Mutating a nanobody against a PadR family regulator

The target is a bacterial DNA-binding transcriptional regulator of the PadR family.

Target sequence: MENNDAVQSILSELRRGVIVIAVLSQLKEEQYGYSLLKRLADQGFEMDQGTLYPLLRRLESQGLLQSIWRIEDDAHPRRYYVISSAGTDALVRLMNEWNQIVGTVQKML

Starting nanobody, numbered sequentially along the chain: QVQLQESGGGLVQAGGSLRLSCAASGRTFIINLMAWFRQTPGKEREFVAAIDMDTGDQLYADSVKGRLTISRGNAKNTVSLQMNVLKPDDTAVYYCAAFREVGFPTKTYWGQGTQVTVSS

Co-folded model of the target and the binder:
């Protein structure tokens, strides 16, 4: 077993814990899935579609996002996502908890 | 792969009604949205209505709101288009379409089309 594979697995677990914050923060204005992937990657949060789309569906089912299908100029439907009011409240609470976790862990170092 | 089969087209008098159906077969679990489009000769396909296969949320073109209704059928992976108060302008070939949200490039599946003719 290579050390790099083990460390990458642990890093994935860490990223999974904060990815909701990243996704919600980028949905203050409507985004479709591919544009959201690009926005996240441009800011250093790379993920594949197989990770992002199940997360979007879960967050929507939890009431933290809303989505709507729109027909674009080329007659191709796209699903747009935007943060809900409950999602905005959740984001504030998540940011507060994140800041507290960072402070706590720094004291342990 | 997904295959789509339309039925229910035909000739109807203005003010009349028709019900179109579309059944999807094959790898249908990948379909997120099913829709109806229509096309008259010399024009591009025009969106008519769509339905989210998971939530049932509906979307309509402005030109058909209140007259046409899309719904999920009794059998899984089927959709219907109930067409009421038909006008001659509704005359077209109606195509069933299926879309998946995920994928690059995205994949659209089309049926063969069914003719709807509305006489005055």
């Amino acid at each position: 077993m290579e050390n790099n594979d083990a460390v990458q697995s642990i890093l994935s677990e860490l990223r999974r814990g904060v990815i909701v914050i990243a996704v919600l923060s980028q949905l203050k204005e409507e985004q479709y899935g591919y544009s959201l992937l690009k926005r996240l990657a441009d800011q250093g949060f790379e993920m594949d579609q197989g990770t992002l789309y199940p997360l979007l569906r879960r967050l929507e089912s939890q009431g933290l996002l809303q989505s709507i299908w729109r027909i674009e100029d080329d007659a191709h439907p796209r699903r747009y996502y935007v943060i809900s009011s409950a999602g905005t409240d959740a984001l504030v609470r998540l940011m507060n908890e994140w800041n507290q976790i960072v402070g706590t862990v720094q004291k342990m170092l | 792969q997904v295959q789509l089969q339309e039925s229910g087209g035909g000739l109807v008098q203005a003010g009349g009604s028709l019900r179109l159906s579309c059944a999807a077969s094959g790898r249908t679990f990948i379909i997120n949205l099913m829709a109806w489009f229509r096309q008259t000769p010399g024009k591009e396909r025009e969106f008519v209505a769509a339905i989210d296969m998971d939530t049932g949320d509906q979307l309509y073109a402005d030109s058909v709101k209140g007259r046409l209704t899309i719904s999920r059928g009794n059998a899984k992976n089927t959709v219907s288009l109930q067409m009421n108060v038909l006008k001659p302008d509704d005359t077209a070939v109606y195509y069933c379409a299926a879309f998946r949200e995920v994928g690059f490039p995205t994949k659209t599946y089309w049926g063969q089309g069914t003719q709807v003719t509305v006489s005055s």

Every structure and binding outcome here is a computed prediction, with no experimental measurement behind it.

Q: Does D52E+F104W affect how the binder binds the target?

A: It seems to: predicted binding weakens, and the starting design remains the baseline. The binder's Asp52, in CDR2, hydrogen-bonds to the target's Trp69 and forms a salt bridge with its Arg79, while Phe104 in CDR3 only grazes target Gln49. The mutant has no reliable pose. Both new side chains are larger, and either could be responsible.

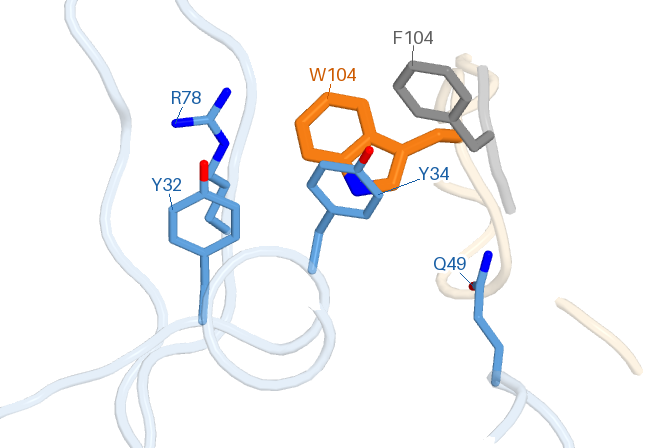
F104W laid onto the earlier pose, with the old side chain gray, the new one orange, and target Tyr32, Tyr34, Gln49 and Arg78 blue. Only one of the repeated predictions is pictured each time, with dashes for its possible hydrogen bonds; some don't hold up in repeat predictions, and the text doesn't count them.

Q: What's the verdict on L33V?

A: Neutral. Predicted binding is about unchanged, so the baseline stays. Leu33 in CDR1 rests against the target's Trp69 and Pro77, and the shorter valine reaches only Trp69. New contacts may compensate: binder Phe47 meets Pro77, binder Ala50 meets Trp69, and binder Asp52 pairs with target Arg57.

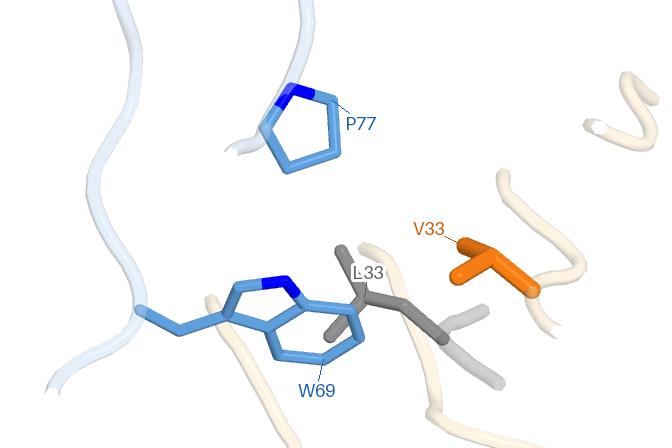
L33V with target Trp69 and Pro77.

Q: Is binding to the target enhanced by E101Y?

A: No, it is predicted to diminish, and the mutation is dropped. Glu101 in CDR3 lies against the target's Tyr53 and Arg79 and hydrogen-bonds to its Tyr81. With tyrosine, no dependable pose emerges. A bulky neutral ring probably suits this spot beside an arginine less well than a carboxylate does.

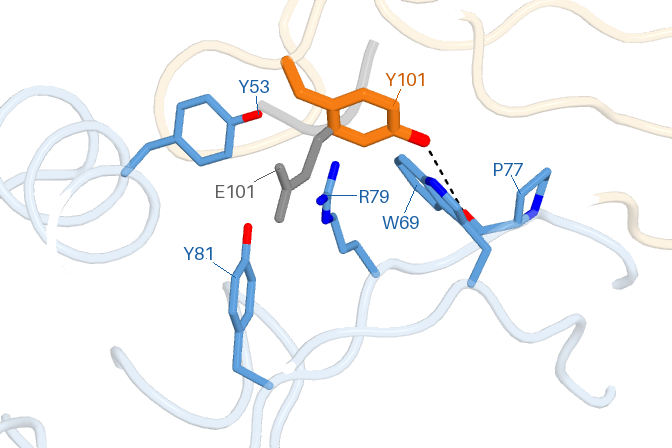
E101Y with target Tyr53, Trp69, Pro77, Arg79 and Tyr81.

Q: Does V102D weaken or strengthen binding to the target?

A: It weakens it, by prediction, so Val102 stays. This CDR3 valine leans on the target's Gln49 and Tyr53, whereas the aspartate mutant cannot be placed with confidence. The likely cost is putting a charge, which prefers water, where a nonpolar group covered an aromatic ring.

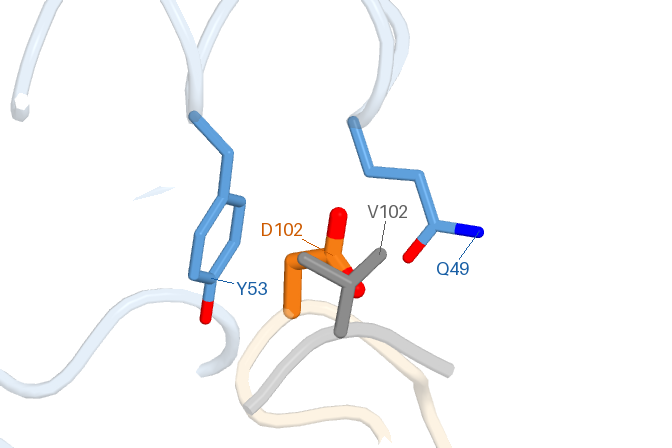
V102D with target Gln49 and Tyr53.

Q: With E101R, is binding tighter, looser or the same?

A: Much looser in the prediction, and the baseline stands. The binder gives up the glutamate that touched target Tyr53, Arg79 and Tyr81, and its pose becomes uncertain. Arginine would bring a positive charge next to Arg79, so repulsion may explain why it fares even worse than tyrosine.

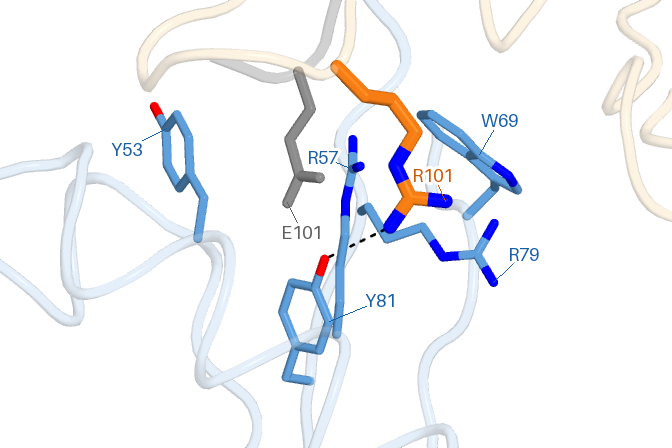
E101R with target Tyr53, Arg57, Trp69, Arg79 and Tyr81.

Q: Does Q58T+K107E have any effect on binding?

A: It seems to: predicted binding improves greatly, and this mutant becomes the baseline. Neither binder position, 58 in CDR2 or 107 in CDR3, holds a steady contact with the target before or after. The binder's framework Phe37 gains a contact with target Ala75, but that hardly explains so large a change. An effect on loop shape or overall charge is possible, and neither mutation can be credited alone.

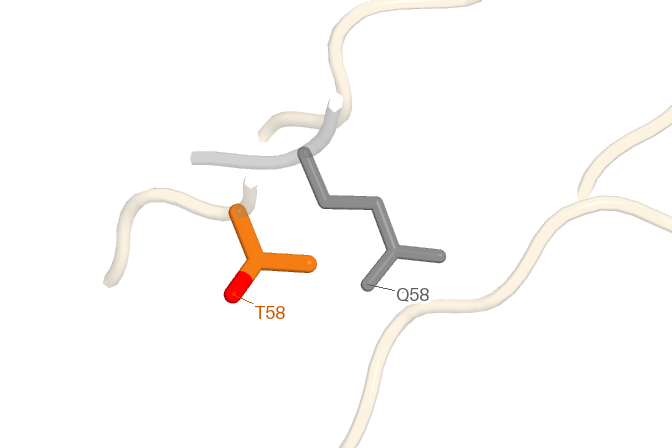
Q58T, with no target residue near enough to draw.

Q: What's the verdict on N32Y+F99Y?

A: Unfavourable, with much weaker predicted binding, so both are discarded. In CDR1, Asn32 lay against target Trp69, while the tyrosine merely brushes target Arg57. In CDR3, Tyr99 keeps the phenylalanine's contact with target Pro77 and adds packing and a hydrogen bond with target His76. The pose shifts, however. Binder Asp57 pairs with target Arg79, and the backbone of binder Phe104 loses a hydrogen bond it makes to target Gln49 in the baseline. The rearrangement may cost more than the new contacts repay, though which mutation drives it is unclear.

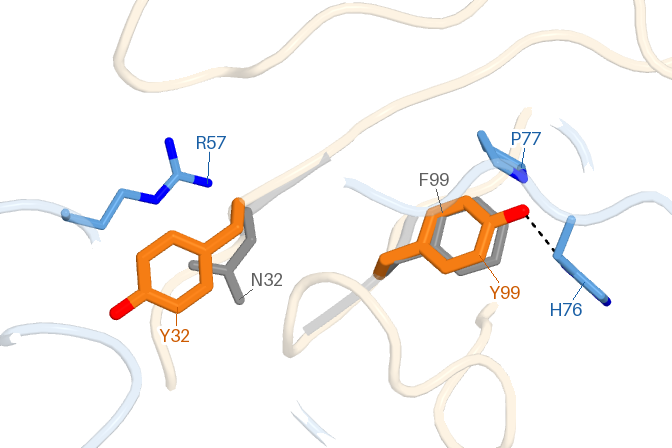
N32Y+F99Y with target Arg57, His76 and Pro77, the old binder laid onto the new pose.

Q: Does F104M enhance binding to the target?

A: No, predicted binding is greatly diminished, and Phe104 is kept. In this baseline, the binder's phenylalanine sits against target Tyr34 and bonds through its backbone to target Gln49. Methionine does both too, so the contacts don't account for the loss. A flat, rigid ring may fit this helical surface better than a flexible chain.

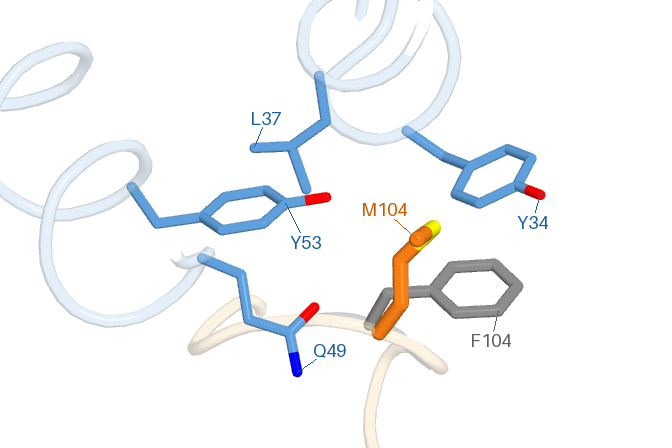
F104M with target Tyr34, Leu37, Gln49 and Tyr53.

Q: Does G103L weaken or strengthen binding?

A: It sharply weakens predicted binding and is not kept. Gly103 in CDR3 only skims the target's Gln49 and Tyr53. Leucine presses on both, but the pose moves, with binder Asp54 now pairing with target Arg57. The loop may need glycine's small size or backbone freedom to seat its neighbours.

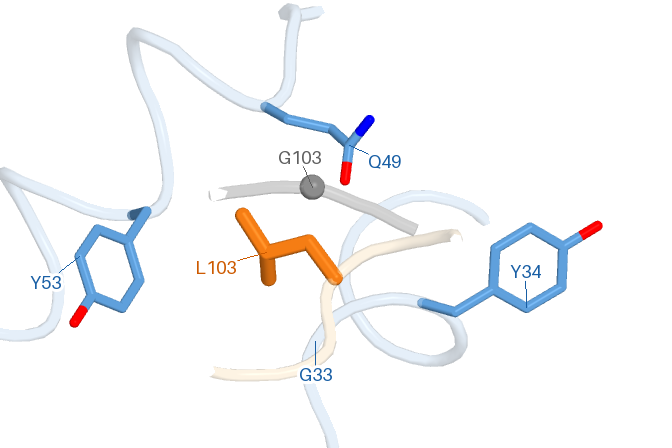
G103L with target Gly33, Tyr34, Gln49 and Tyr53, the old binder laid onto the new pose.

Q: Tighter, looser or the same binding for D52L+E101Q?

A: Far looser, as computed, so the baseline holds. The binder's Asp52 hydrogen-bonds to target Trp69, and its Glu101 makes a salt bridge with target Arg79 and a hydrogen bond to target Tyr81. The mutant removes both negative charges and has no trustworthy pose. That fits a need for acids near Arg79, although the two losses cannot be separated.

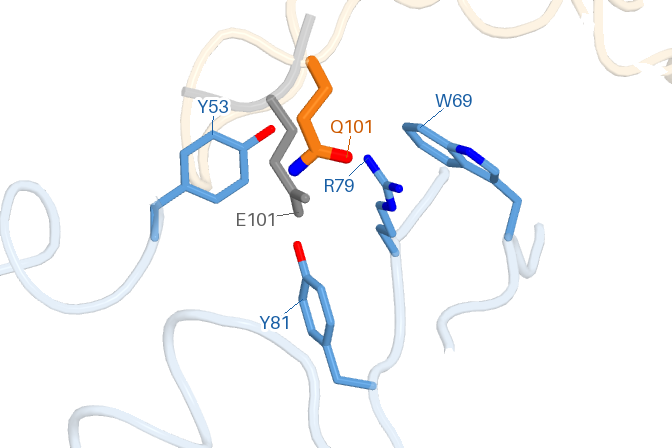
E101Q with target Tyr53, Trp69, Arg79 and Tyr81.

Q: Does G103N affect how the binder binds?

A: It seems to: predicted binding weakens greatly, and Gly103 stays. The binder's glycine lightly touched target Gln49 and Tyr53, and with asparagine no convincing pose is found. Since a polar and a nonpolar replacement both fare badly, having a side chain here at all is probably the trouble.

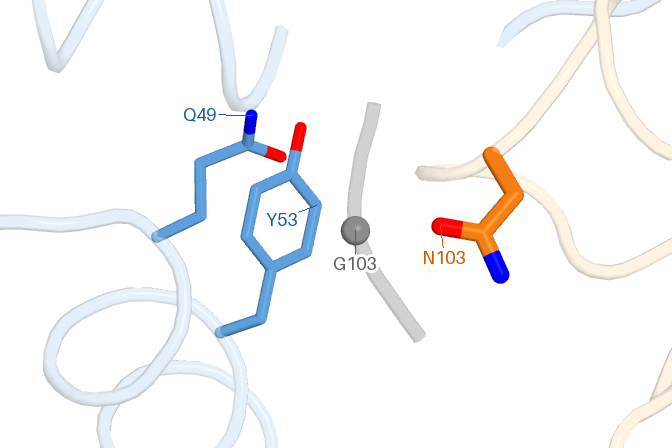
G103N laid onto the earlier pose, with target Gln49 and Tyr53.

Q: What's the verdict on T106L?

A: Favourable: predicted binding improves, and the mutation joins the baseline. Thr106 in CDR3 had no lasting contact with the target. Leucine reaches the target's Trp69 and Pro77, the strand residues that binder Leu33 also touches. Its longer, nonpolar side chain plausibly shields more of these rings from water.

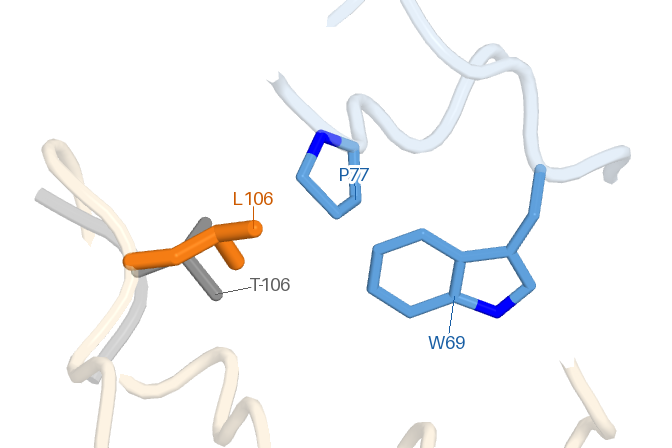
T106L with target Trp69 and Pro77.

Q: Is binding enhanced by T108A?

A: No, it is essentially unaltered in the prediction, and the baseline keeps Thr108. Neither threonine nor alanine at this CDR3 position makes steady contact with the target, so the lost hydroxyl and methyl groups appear to matter little.

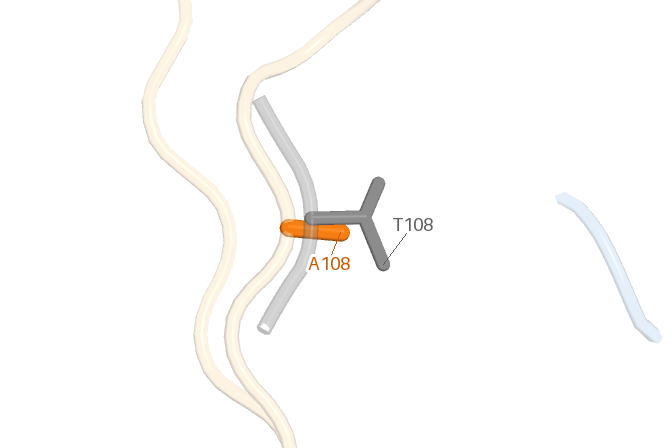
T108A, with no target residue within drawing range.

Q: Does P105D weaken or strengthen binding to the target?

A: It is predicted to strengthen it, and Asp105 enters the baseline. Pro105 in CDR3 had no stable contact, whereas aspartate lies against target Tyr34 and hydrogen-bonds to it. Binder Glu101 also trades its hydrogen bond with target Tyr81 for one with target Tyr53, and contacts around target Trp69 rearrange. The new bond to Tyr34 probably helps, and removing the rigid proline may also let the loop settle.

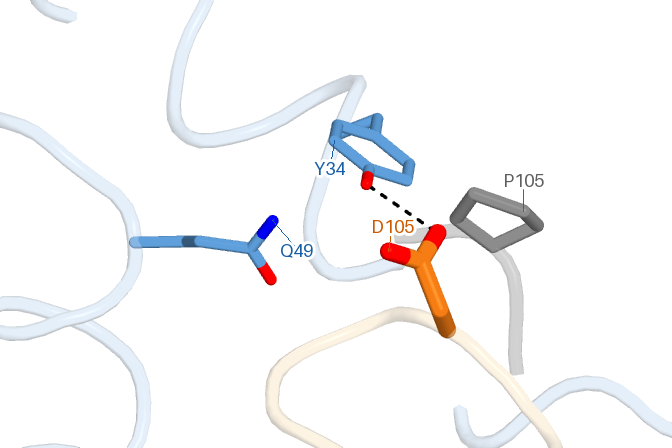
P105D with target Tyr34 and Gln49.

Q: Does F104Y give tighter, looser or the same binding?

A: Much looser, according to the prediction, so the baseline is unchanged. The binder's Phe104 now sits in a pocket formed by the target's helical residues Gly33, Tyr34, Leu37, Gln49, Leu52, Tyr53 and Leu56. Tyrosine keeps these contacts and adds a hydrogen bond to the backbone of Tyr53, while binder Asp105 stops packing against Tyr34. Burying a hydroxyl in this snug, largely nonpolar pocket may cost more than the bond returns.

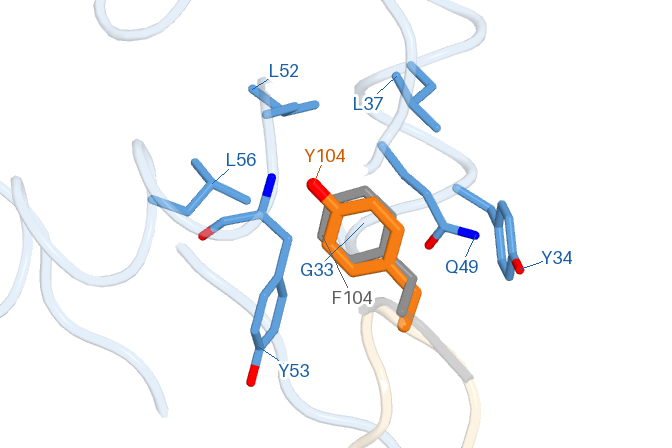
F104Y with target Gly33, Tyr34, Leu37, Gln49, Leu52, Tyr53 and Leu56.

Q: Does D54E make a difference to binding?

A: It doesn't appear to: predicted binding is about the same, and Asp54 stays. This CDR2 aspartate has no steady partner on the target, while the longer glutamate forms a salt bridge with target Arg57. If that pair is exposed, competition from water could explain the lack of benefit.

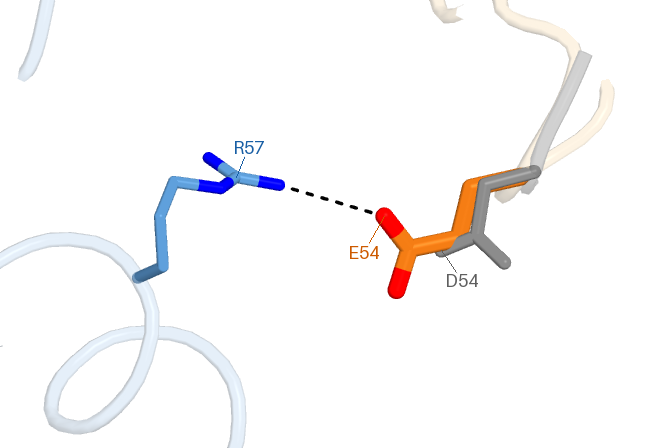
D54E with target Arg57.

Q: What's the verdict on F99L+F104Y?

A: Unfavourable, with far weaker computed binding, and neither is adopted. Binder Leu99 touches target Pro77 as phenylalanine did. Binder Tyr104 again occupies the helical pocket and bonds to the backbone of target Tyr53. F104Y alone already gives a large predicted loss, so this mutant says little about Leu99 except that it does not rescue the tyrosine.

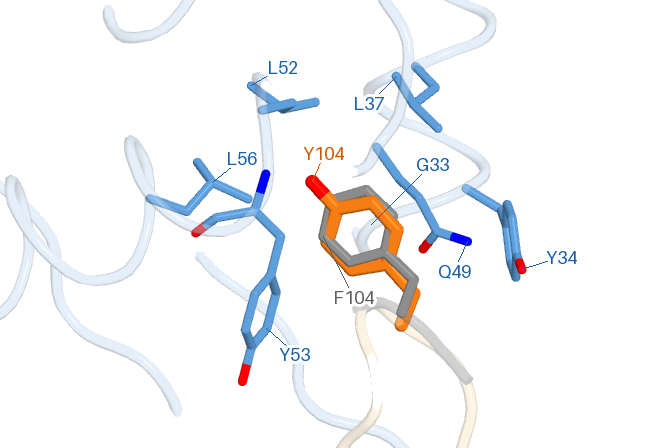
F104Y in the double mutant, with target Gly33, Tyr34, Leu37, Gln49, Leu52, Tyr53 and Leu56.

Q: Is binding to the target enhanced by L33I+D105L?

A: No, it is expected to fall greatly, and the baseline remains. Binder Ile33 keeps target Trp69 but loses target Pro77, and binder Leu105 touches target Tyr34 without the aspartate's hydrogen bond. Binder Asp52 also loses its salt bridge with target Arg79. L33V gave up Pro77 at no clear cost in an earlier baseline, which casts some suspicion on D105L, but neither mutation is tested alone.

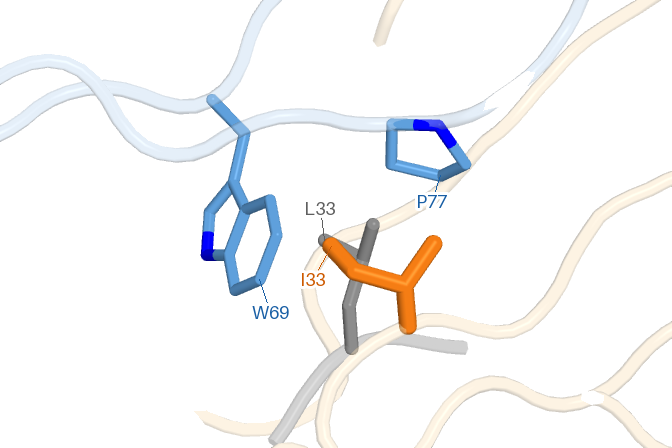
L33I with target Trp69 and Pro77.

Q: Does L106F weaken or strengthen binding?

A: It weakens predicted binding, so Leu106 stays. The binder's phenylalanine still covers target Trp69 and Pro77 and also reaches target Arg78. However, binder Leu33 loses Pro77, binder Leu59 loses target Arg70, and the salt bridge from binder Asp52 to target Arg79 disappears. The ring may crowd a space that threonine underfills and leucine fits.

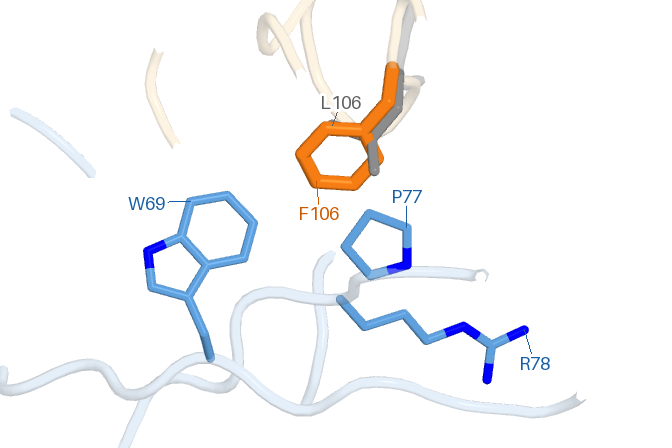
L106F with target Trp69, Pro77 and Arg78.

The best design overall carries Q58T+P105D+T106L+K107E. It has a confidently modelled interface and is predicted to bind far better than the starting nanobody.

Final sequence: QVQLQESGGGLVQAGGSLRLSCAASGRTFIINLMAWFRQTPGKEREFVAAIDMDTGDTLYADSVKGRLTISRGNAKNTVSLQMNVLKPDDTAVYYCAAFREVGFDLETYWGQGTQVTVSS

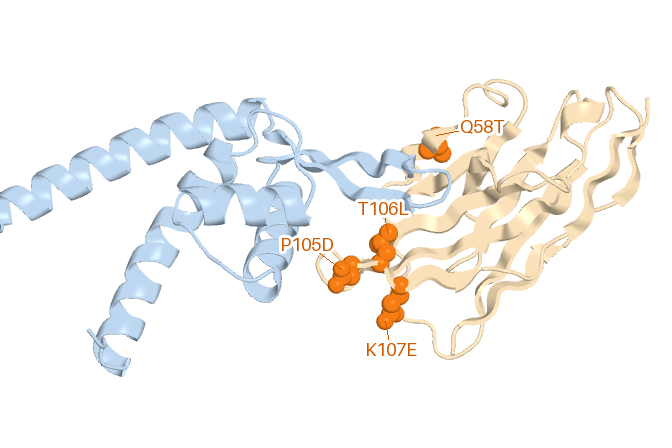
The final complex, with the target pale blue, the binder pale orange and the side chains that differ from the start as orange spheres.

On the target's helical side, the predictions favour binder Phe104 in the pocket lined by Tyr34, Leu37, Leu52, Tyr53 and Leu56, with its backbone bonded to Gln49. Around it, they favour the binder's valine at 102, glycine at 103, and an aspartate at 105 that hydrogen-bonds to target Tyr34.

On the strand side, they favour nonpolar cover for target Trp69 and Pro77, supplied by binder Leu33, Phe99 and a medium-sized Leu106. The binder's Phe47 and Leu59 rest on target Ile71, and its Phe37 on target Ala75. Its acidic Asp52 and Glu101 both pair with target Arg79. Binder Thr58 and Glu107 are favoured as a pair, for reasons the contacts leave open.

In the binder, the predictions argue against methionine or tyrosine at 104, a side chain at 103, aspartate at 102, phenylalanine at 106, and an aromatic or positive residue at 101. They also warn against judging a mutation by its added contacts, since several mutants gain a hydrogen bond or salt bridge and fare no better, or much worse.